Researcher: The target is Group-specific protein from Bacillus: MNTTQNMQKERIKEELIRFCKEGVYTDGFNAEFQEELIKNADKIADILISDECQVDMDNLKDEIEDAIRVYVLLR

The starting nanobody, numbered sequentially rather than by an antibody scheme, is: QLQLVESGGGLVQAGGSLRLSCTASGSMGPAGWFRQGPGKEREFVAVIWSDGLSTYYVDSVKGRFTISRDNAKNTLYLQMNSLKSEDTAVYYCAANDEDPRDLYVYWGKGTRVTVSS

Co-folded model of the target and the binder:
Amino acid sequence: MNTTQNMQKERIKEELIRFCKEGVYTDGFNAEFQEELIKNADKIADILISDECQVDMDNLKDEIEDAIRVYVLLR
Amino acid sequence: QLQLVESGGGLVQAGGSLRLSCTASGSMGPAGWFRQGPGKEREFVAVIWSDGLSTYYVDSVKGRFTISRDNAKNTLYLQMNSLKSEDTAVYYCAANDEDPRDLYVYWGKGTRVTVSS
């Protein structure tokens, strides 16, 4: 993984953690699940930076929302 | 409650192709294909994001399988080329609802694919 991908991965992880801490309420989006997402933030970010993903770094909120649901599909 | 129905499975010779379809009762969020071979646990095959632009595949199918979606028809596809005997499995469609706050995963009942040598 090159330097640009590392920087993107870290920014994605930061946005995911911020999203979890803002406390956006949803069914199934409880404190335990938020803790799971934070624990697995590295894995979720890896999905987004894969060569087959066309992530829009200028629209990370929407990308993070979809990545969480993709993670749920995969777990 | 989203309902998913797979179709397109069947018997095919090794090296052949099949196209699977999954029709949903409403709009889907991210969606994917999974499979369960004889005596094996269910495994991930492919996933496609809500807008259809991003995809992700298990390594064993890269270059052979293509996931796609037609959001106007609420339909998910899996084009399977260069099929091998190890691709023999029941293939399942899975998806989230279009509401990003609904994290529930909806599953189809599966369609059987048998690849003969």

Modeller: Every structure and binding outcome here is predicted from a model of the interface, not measured.

Researcher: The first trial mutates binder asparagine 96 to phenylalanine. The asparagine rests against target Arg69 and Leu73. What happens?

Modeller: Predicted affinity is higher, and this variant becomes the parent, the design that further mutations build on. Phe96 keeps those neighbours and reaches target Val72, which binder Val105 releases, while binder Phe34 meets target Leu73. The ring probably covers this nonpolar stretch of helix better than a small amide does.

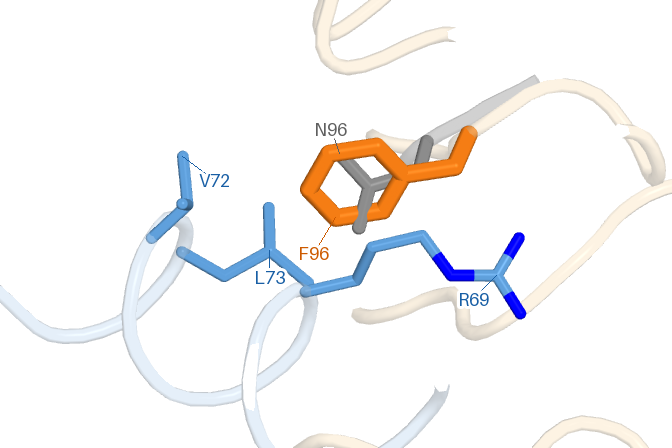
Asparagine 96 to phenylalanine, with the old side chain gray, the new one orange, and target Arg69, Val72 and Leu73 blue. Only one of the repeated predictions is pictured each time, with dashes for its possible hydrogen bonds; only those that persist from model to model count as bonds in the text.

Researcher: Binder Tyr56 lies against target Leu74. What about tyrosine 56 to phenylalanine?

Modeller: It is predicted to be neutral, so the parent stays. Phe56 only grazes target Glu52 and Leu74. The hydroxyl seems to contribute little in this parent.

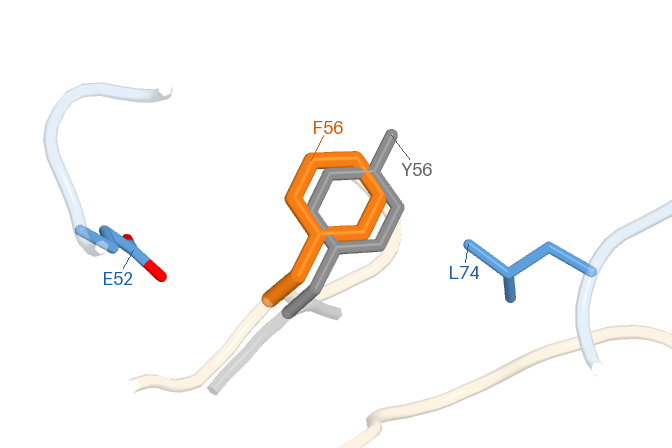
Tyrosine 56 to phenylalanine, with target Glu52 and Leu74.

Researcher: And binder glutamate 98 to aspartate? The glutamate hardly reaches target Arg69.

Modeller: Predicted binding is about the same, and the mutation is not kept. Asp98 is just as marginal. Both acids sit at the fringe, which may be why their length matters little.

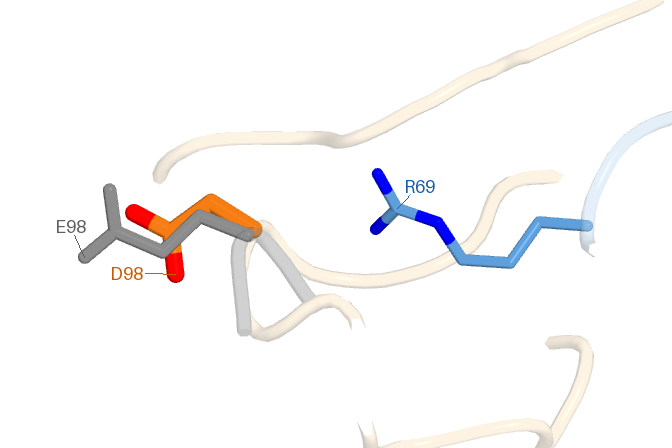
Glutamate 98 to aspartate, with target Arg69.

Researcher: Binder Gly29 also just brushes target Arg69. How does glycine 29 to isoleucine fare?

Modeller: It underperforms the parent in silico. Ile29 adds no real contact. The backbones of binder Ser50 and Asp97 lose their hydrogen bonds to target Asp66 and Arg69 respectively, although binder Pro100 gains one to that arginine. A branched residue may disturb a loop shape that glycine allows.

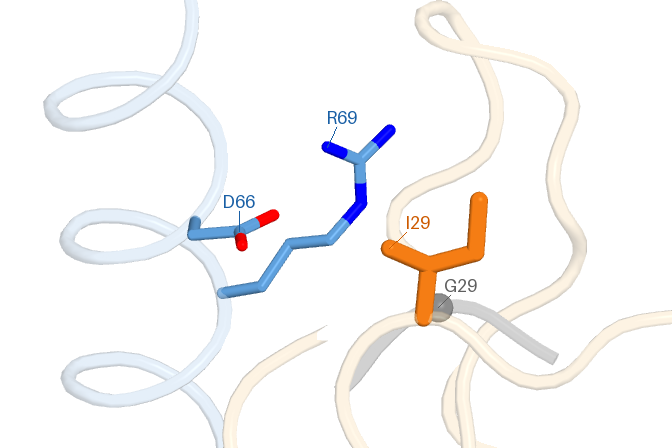
Glycine 29 to isoleucine, with target Asp66 and Arg69.

Researcher: Next door, binder Pro30 nestles against target Asp66, Arg69 and Val70. What does proline 30 to asparagine do?

Modeller: It is predicted to impair binding and is dropped. Asn30 hydrogen-bonds to the backbone of target Asp66, but the packing disappears, and binder Ser50 loses its bonds to that aspartate. Proline's rigid ring probably helps seat this part of the binder on the helix.

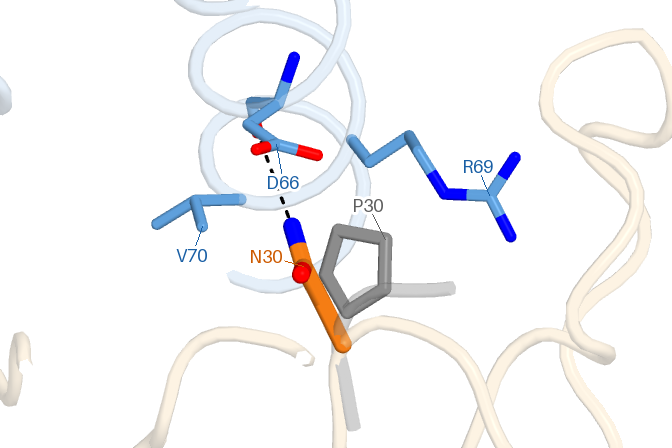
Proline 30 to asparagine, with target Asp66, Arg69 and Val70.

Researcher: Binder Arg101 touches target Thr26 and bonds to it through the backbone. What about arginine 101 to glycine?

Modeller: Predicted affinity is essentially unchanged, and the parent stands. Gly101 leaves target Thr26 and merely skims Asp27, so the arginine's contacts there appear dispensable.

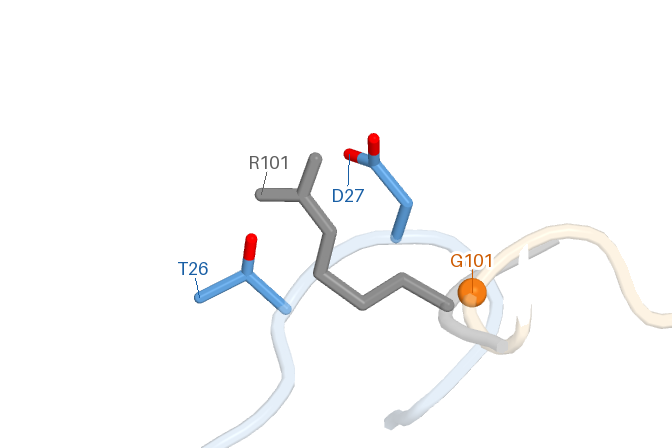
Arginine 101 to glycine, with target Thr26 and Asp27.

Researcher: This trial pairs binder phenylalanine 96 to leucine with arginine 101 to tyrosine. The ring covers target Arg69, Val72 and Leu73, and the arginine meets target Thr26.

Modeller: Together they are predicted to be neutral, and neither is carried forward. Leu96 loses target Val72, while Tyr101 settles against target Tyr25. A loss and a gain might cancel, but the pair cannot establish that.

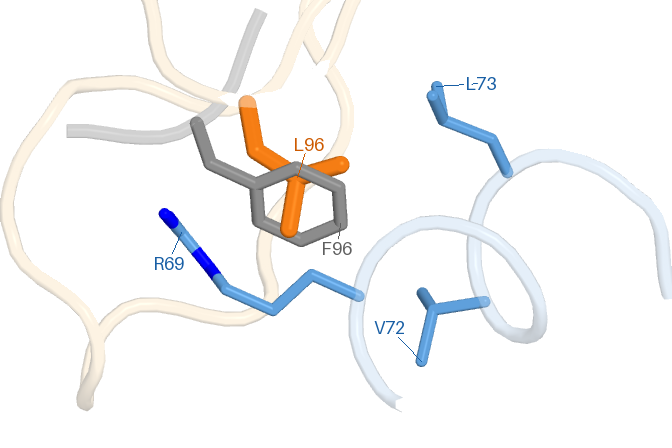
Phenylalanine 96 to leucine, with target Arg69, Val72 and Leu73.

Researcher: Binder Trp49 lies across target Ile47, Cys53, Asp66 and Val70. What follows from tryptophan 49 to arginine?

Modeller: Predicted affinity is far higher, making this the new parent. Arg49 forms salt bridges with target Glu63 and Asp66. Binder Val47 gains target Leu73 and Leu74, and binder Tyr56 bonds to the backbone of target Ile47. Binder Asp51 also no longer sits near the like charge of target Glu63. Matching this acidic patch with a positive charge seems worth more than the tryptophan's packing.

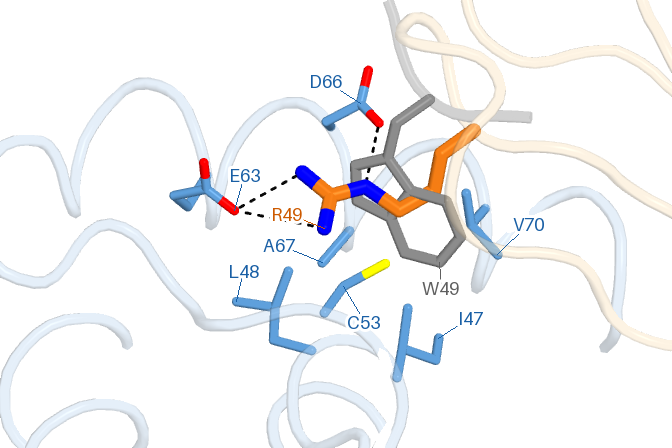
Tryptophan 49 to arginine, with target Ile47, Cys53, Glu63, Asp66 and Val70.

Researcher: Now binder phenylalanine 96 to leucine comes alone, with the ring still on target Arg69, Val72 and Leu73.

Modeller: The mutation is predicted to be deleterious, so Phe96 stays. Leucine again misses target Val72, and binder Val47 and Tyr56 lose target Val70. New polar contacts to target Arg69 apparently do not make up for the smaller side chain. The earlier neutral result may reflect help from binder Tyr101, or the different parent.

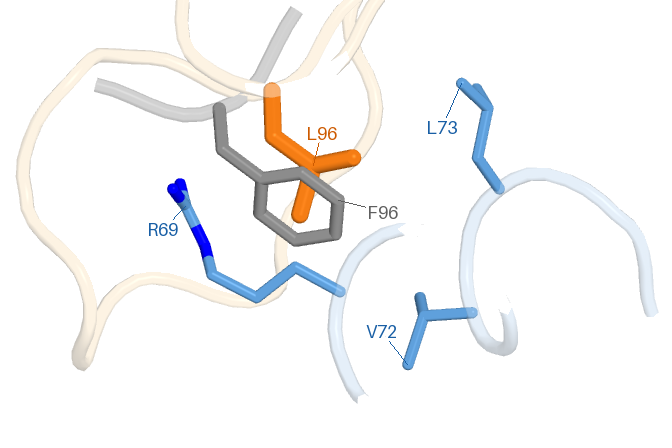
Phenylalanine 96 to leucine, with target Arg69, Val72 and Leu73.

Researcher: What about binder tyrosine 56 to isoleucine with proline 100 to tryptophan? The tyrosine bonds to target Ile47 and leans on it, Val70 and Leu74. The proline touches target Glu65.

Modeller: This variant underperforms in silico and is set aside. Ile56 retains only target Leu74. Trp100 keeps target Glu65 and adds a backbone hydrogen bond to Arg69. Losing the tyrosine's reach and hydroxyl is a plausible cost, though neither mutation is isolated.

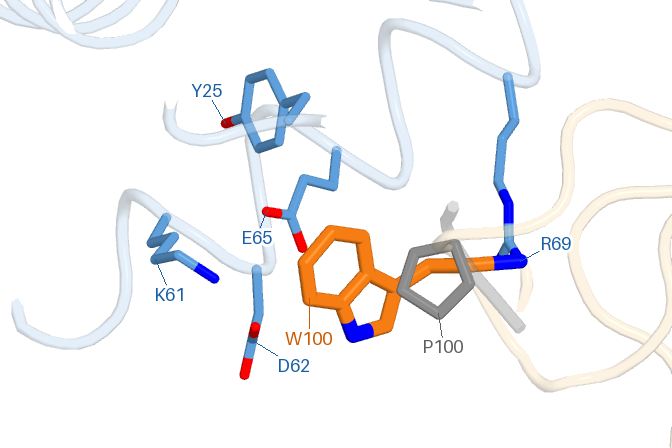
Proline 100 to tryptophan, with target Tyr25, Glu65 and Arg69.

Researcher: Next is binder phenylalanine 96 to arginine with proline 100 to aspartate. The ring contacts target Arg69, Val72 and Leu73, and the proline target Glu65.

Modeller: Predicted affinity is far lower, and the parent is retained. The model finds no reliable placement for the binder, so there are no contacts to interpret. Each mutation could put a like charge beside the target, at Arg69 and Glu65 respectively, but that is conjecture.

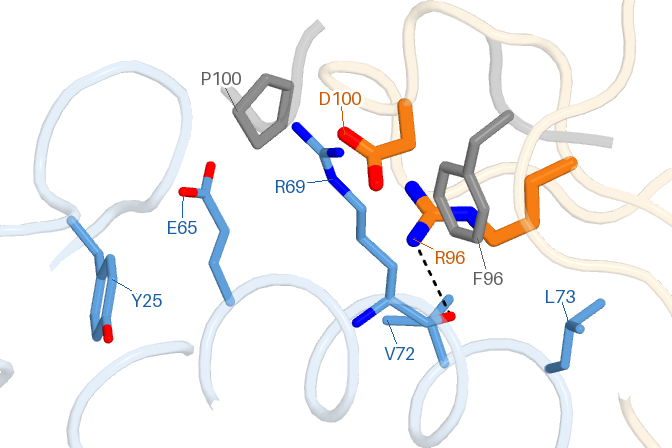
Phenylalanine 96 to arginine and proline 100 to aspartate, with target Glu65, Arg69, Val72 and Leu73.

Researcher: And binder glycine 29 to arginine with proline 30 to glutamine? The glycine skims target Arg69, and the proline now rests on target Arg69 and Val70.

Modeller: The pair is predicted to impair binding severely and is discarded. Arg29 makes a salt bridge to target Glu65 but crowds the target's positive Arg69. Gln30 keeps the packing and bonds to target Asp66. Binder Ser50 and Asp97 lose their backbone bonds, as with Ile29, which again suggests a distorted loop.

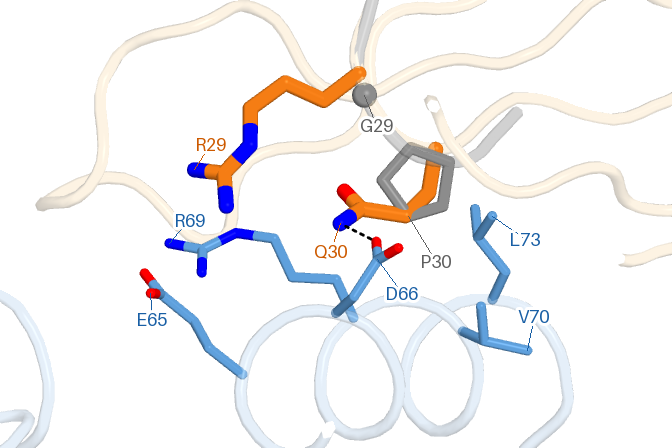
Glycine 29 to arginine and proline 30 to glutamine, with target Glu65, Asp66, Arg69 and Val70.

Researcher: Another trial combines binder proline 30 to histidine with leucine 103 to valine. The proline meets target Arg69 and Val70, and the leucine target Phe29, Phe33 and Arg69.

Modeller: It underperforms by a wide margin in silico, so the parent holds. His30 bonds to target Asp66, and Val103 trades target Arg69 for Val72. Binder Arg49 loses its bridge to target Glu63, and binder Ser50 its backbone bond to target Asp66. The blame cannot be divided, but that backbone bond vanishes in every variant lacking Pro30.

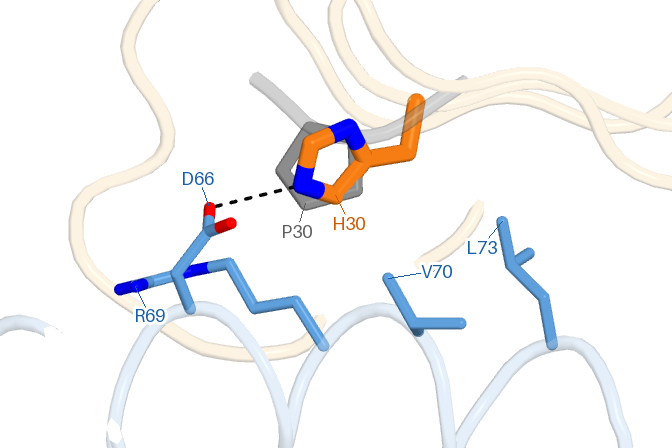
Proline 30 to histidine, with target Asp66, Arg69, Val70 and Leu73.

Researcher: What of binder aspartate 51 to asparagine with arginine 101 to histidine? The aspartate has no consistent target partner, while the arginine now forms a salt bridge with target Asp27.

Modeller: The combination is predicted to be beneficial and becomes the parent. His101 sits against target Gly28 and hydrogen-bonds to target Glu65, while Asn51 still has no lasting contact. The histidine's fit may help, as may removing a negative charge near an acidic surface, but neither can claim the credit alone.

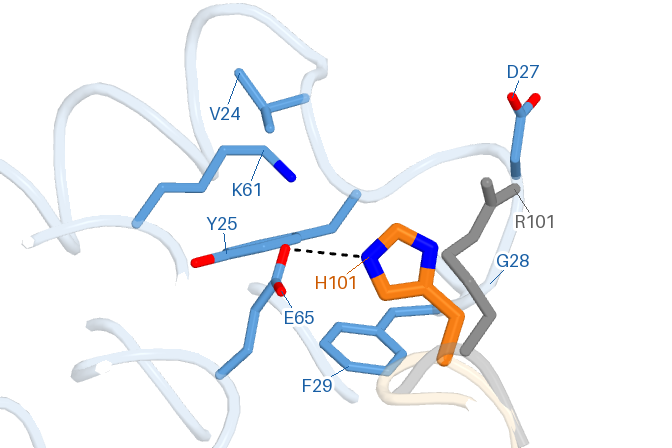
Arginine 101 to histidine, with target Asp27, Gly28 and Glu65.

Researcher: Now take binder arginine 49 to tyrosine with leucine 103 to isoleucine. The arginine bridges target Glu63 and Asp66, and the leucine touches target Phe29, Phe33 and Arg69.

Modeller: Predicted affinity is much lower, and neither is kept. Tyr49 spreads over target Leu48, Cys53, Asp66, Ala67 and Val70 without the salt bridges, and binder Tyr56 lets go of target Ile47. Ile103 loses target Arg69. The missing charge is a likely cause, though the isoleucine may contribute.

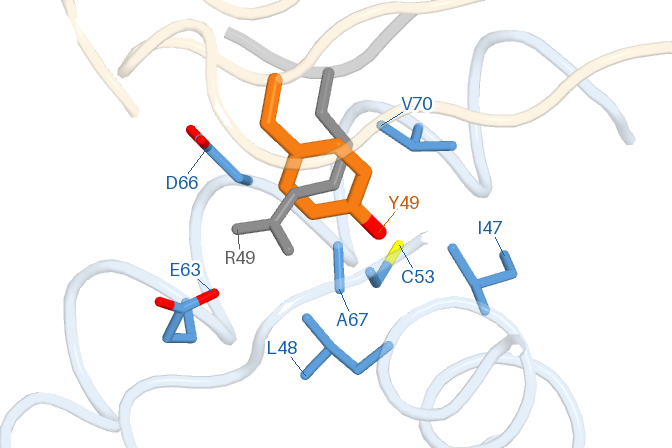
Arginine 49 to tyrosine, with target Leu48, Cys53, Glu63, Asp66 and Val70.

Researcher: Binder Ser50 hydrogen-bonds to target Asp66 through both backbone and side chain. How does serine 50 to asparagine compare?

Modeller: It is predicted to be deleterious, so serine stays. Asn50 makes only glancing contact with target Asp66 and Arg69, and binder Pro30 also slips off that aspartate. The longer amide probably cannot reproduce serine's close bonding geometry.

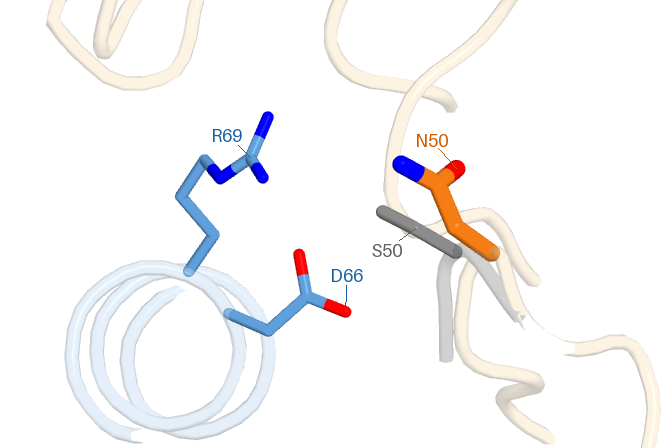
Serine 50 to asparagine, with target Asp66 and Arg69.

Researcher: What about binder arginine 49 to glutamine with phenylalanine 96 to arginine? The original arginine pairs with target Glu63 and Asp66, and the ring lies on target Arg69, Val72 and Leu73.

Modeller: This is predicted to impair binding greatly, leaving the parent in place. No dependable bound arrangement emerges, so contacts cannot explain it. Both variants with binder Arg96 behave this way, hinting that a charge suits that site poorly, but each carries another mutation.

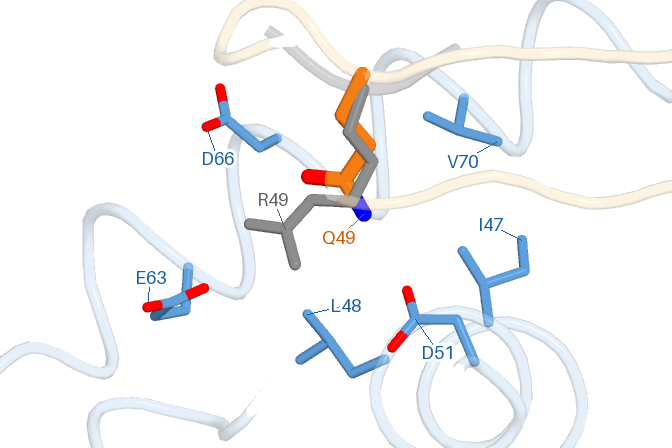
Arginine 49 to glutamine, with target Ile47, Glu63, Asp66 and Val70.

Researcher: And binder serine 50 to tyrosine, where the serine bonds to target Asp66?

Modeller: Predicted affinity is lower, and the mutation is dropped. Tyr50 finds no stable partner, and binder Pro30 again loses target Asp66. Taken with the asparagine result, this suggests that a hydrogen-bond donor here must also be small.

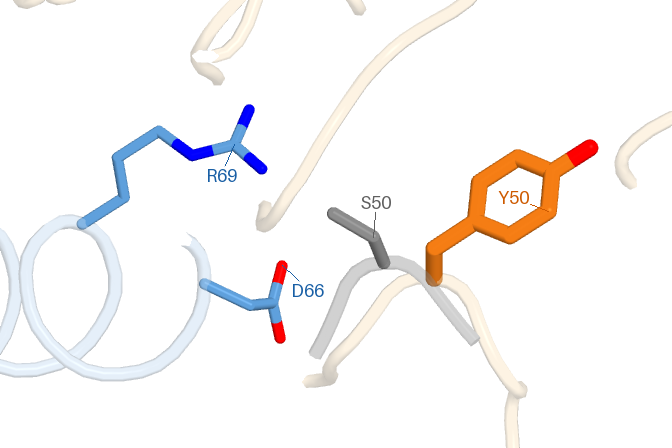
Serine 50 to tyrosine, with target Asp66 and Arg69.

Researcher: How does binder arginine 49 to tryptophan fare in this parent, where the arginine bridges target Glu63 and Asp66?

Modeller: It underperforms heavily in silico, so Arg49 remains. Trp49 contacts target Ile47, Leu48, Cys53, Asp66 and Val70, but the salt bridges go, as does the bond from binder Tyr56 to target Ile47. This single mutation supports the inference that broad aromatic packing cannot replace the positive charge.

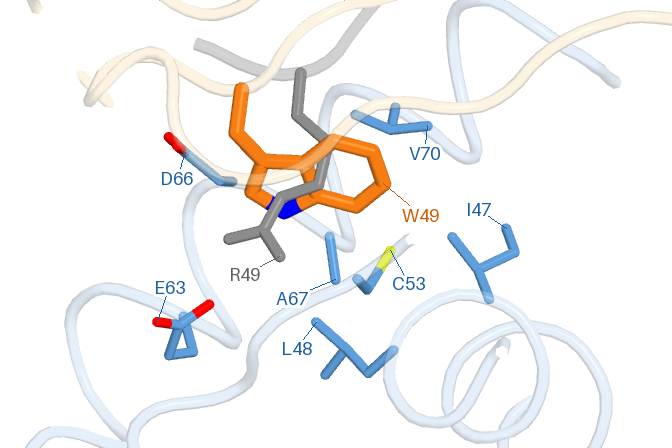
Arginine 49 to tryptophan, with target Ile47, Leu48, Cys53, Glu63, Asp66 and Val70.

Researcher: Which design ranks best overall?

Modeller: The one carrying tryptophan 49 to arginine, aspartate 51 to asparagine, asparagine 96 to phenylalanine and arginine 101 to histidine. Its predicted affinity is far higher than the starting design's, and its interface is modelled with confidence.

Its sequence is: QLQLVESGGGLVQAGGSLRLSCTASGSMGPAGWFRQGPGKEREFVAVIRSNGLSTYYVDSVKGRFTISRDNAKNTLYLQMNSLKSEDTAVYYCAAFDEDPHDLYVYWGKGTRVTVSS

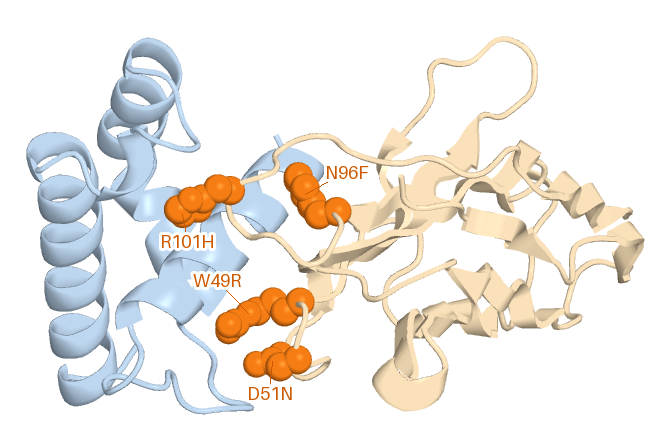
The whole final complex, with the target pale blue, the binder pale orange, and side chains that differ from the start as orange spheres.

Researcher: What does this target want from a binder?

Modeller: The predictions favor matching both the acidic and the nonpolar parts of the target helix from Glu63 to Leu74. On the acidic side, that means arginine at binder position 49 for target Glu63 and Asp66, with a small serine at binder position 50 bonding to the same aspartate. On the nonpolar side, it means phenylalanine at binder position 96, spanning target Arg69, Val72 and Leu73.

Around these, the best model has binder Val47 and Tyr56 on target Val70 and Leu74, and binder Leu103 on target Phe29 and Phe33. Binder Gly29 and Pro30 are favored, probably for loop shape, and binder Asn51 and His101 are favored as a pair. Binder position 98 accepts either acid.

The predictions argue against aromatics at binder position 49, larger residues at 29 or 50, polar replacements for proline at 30, and a smaller or, less certainly, a positive side chain at 96. Extra contacts are not expected to help when they cost the salt bridges and hydrogen bonds around target Asp66.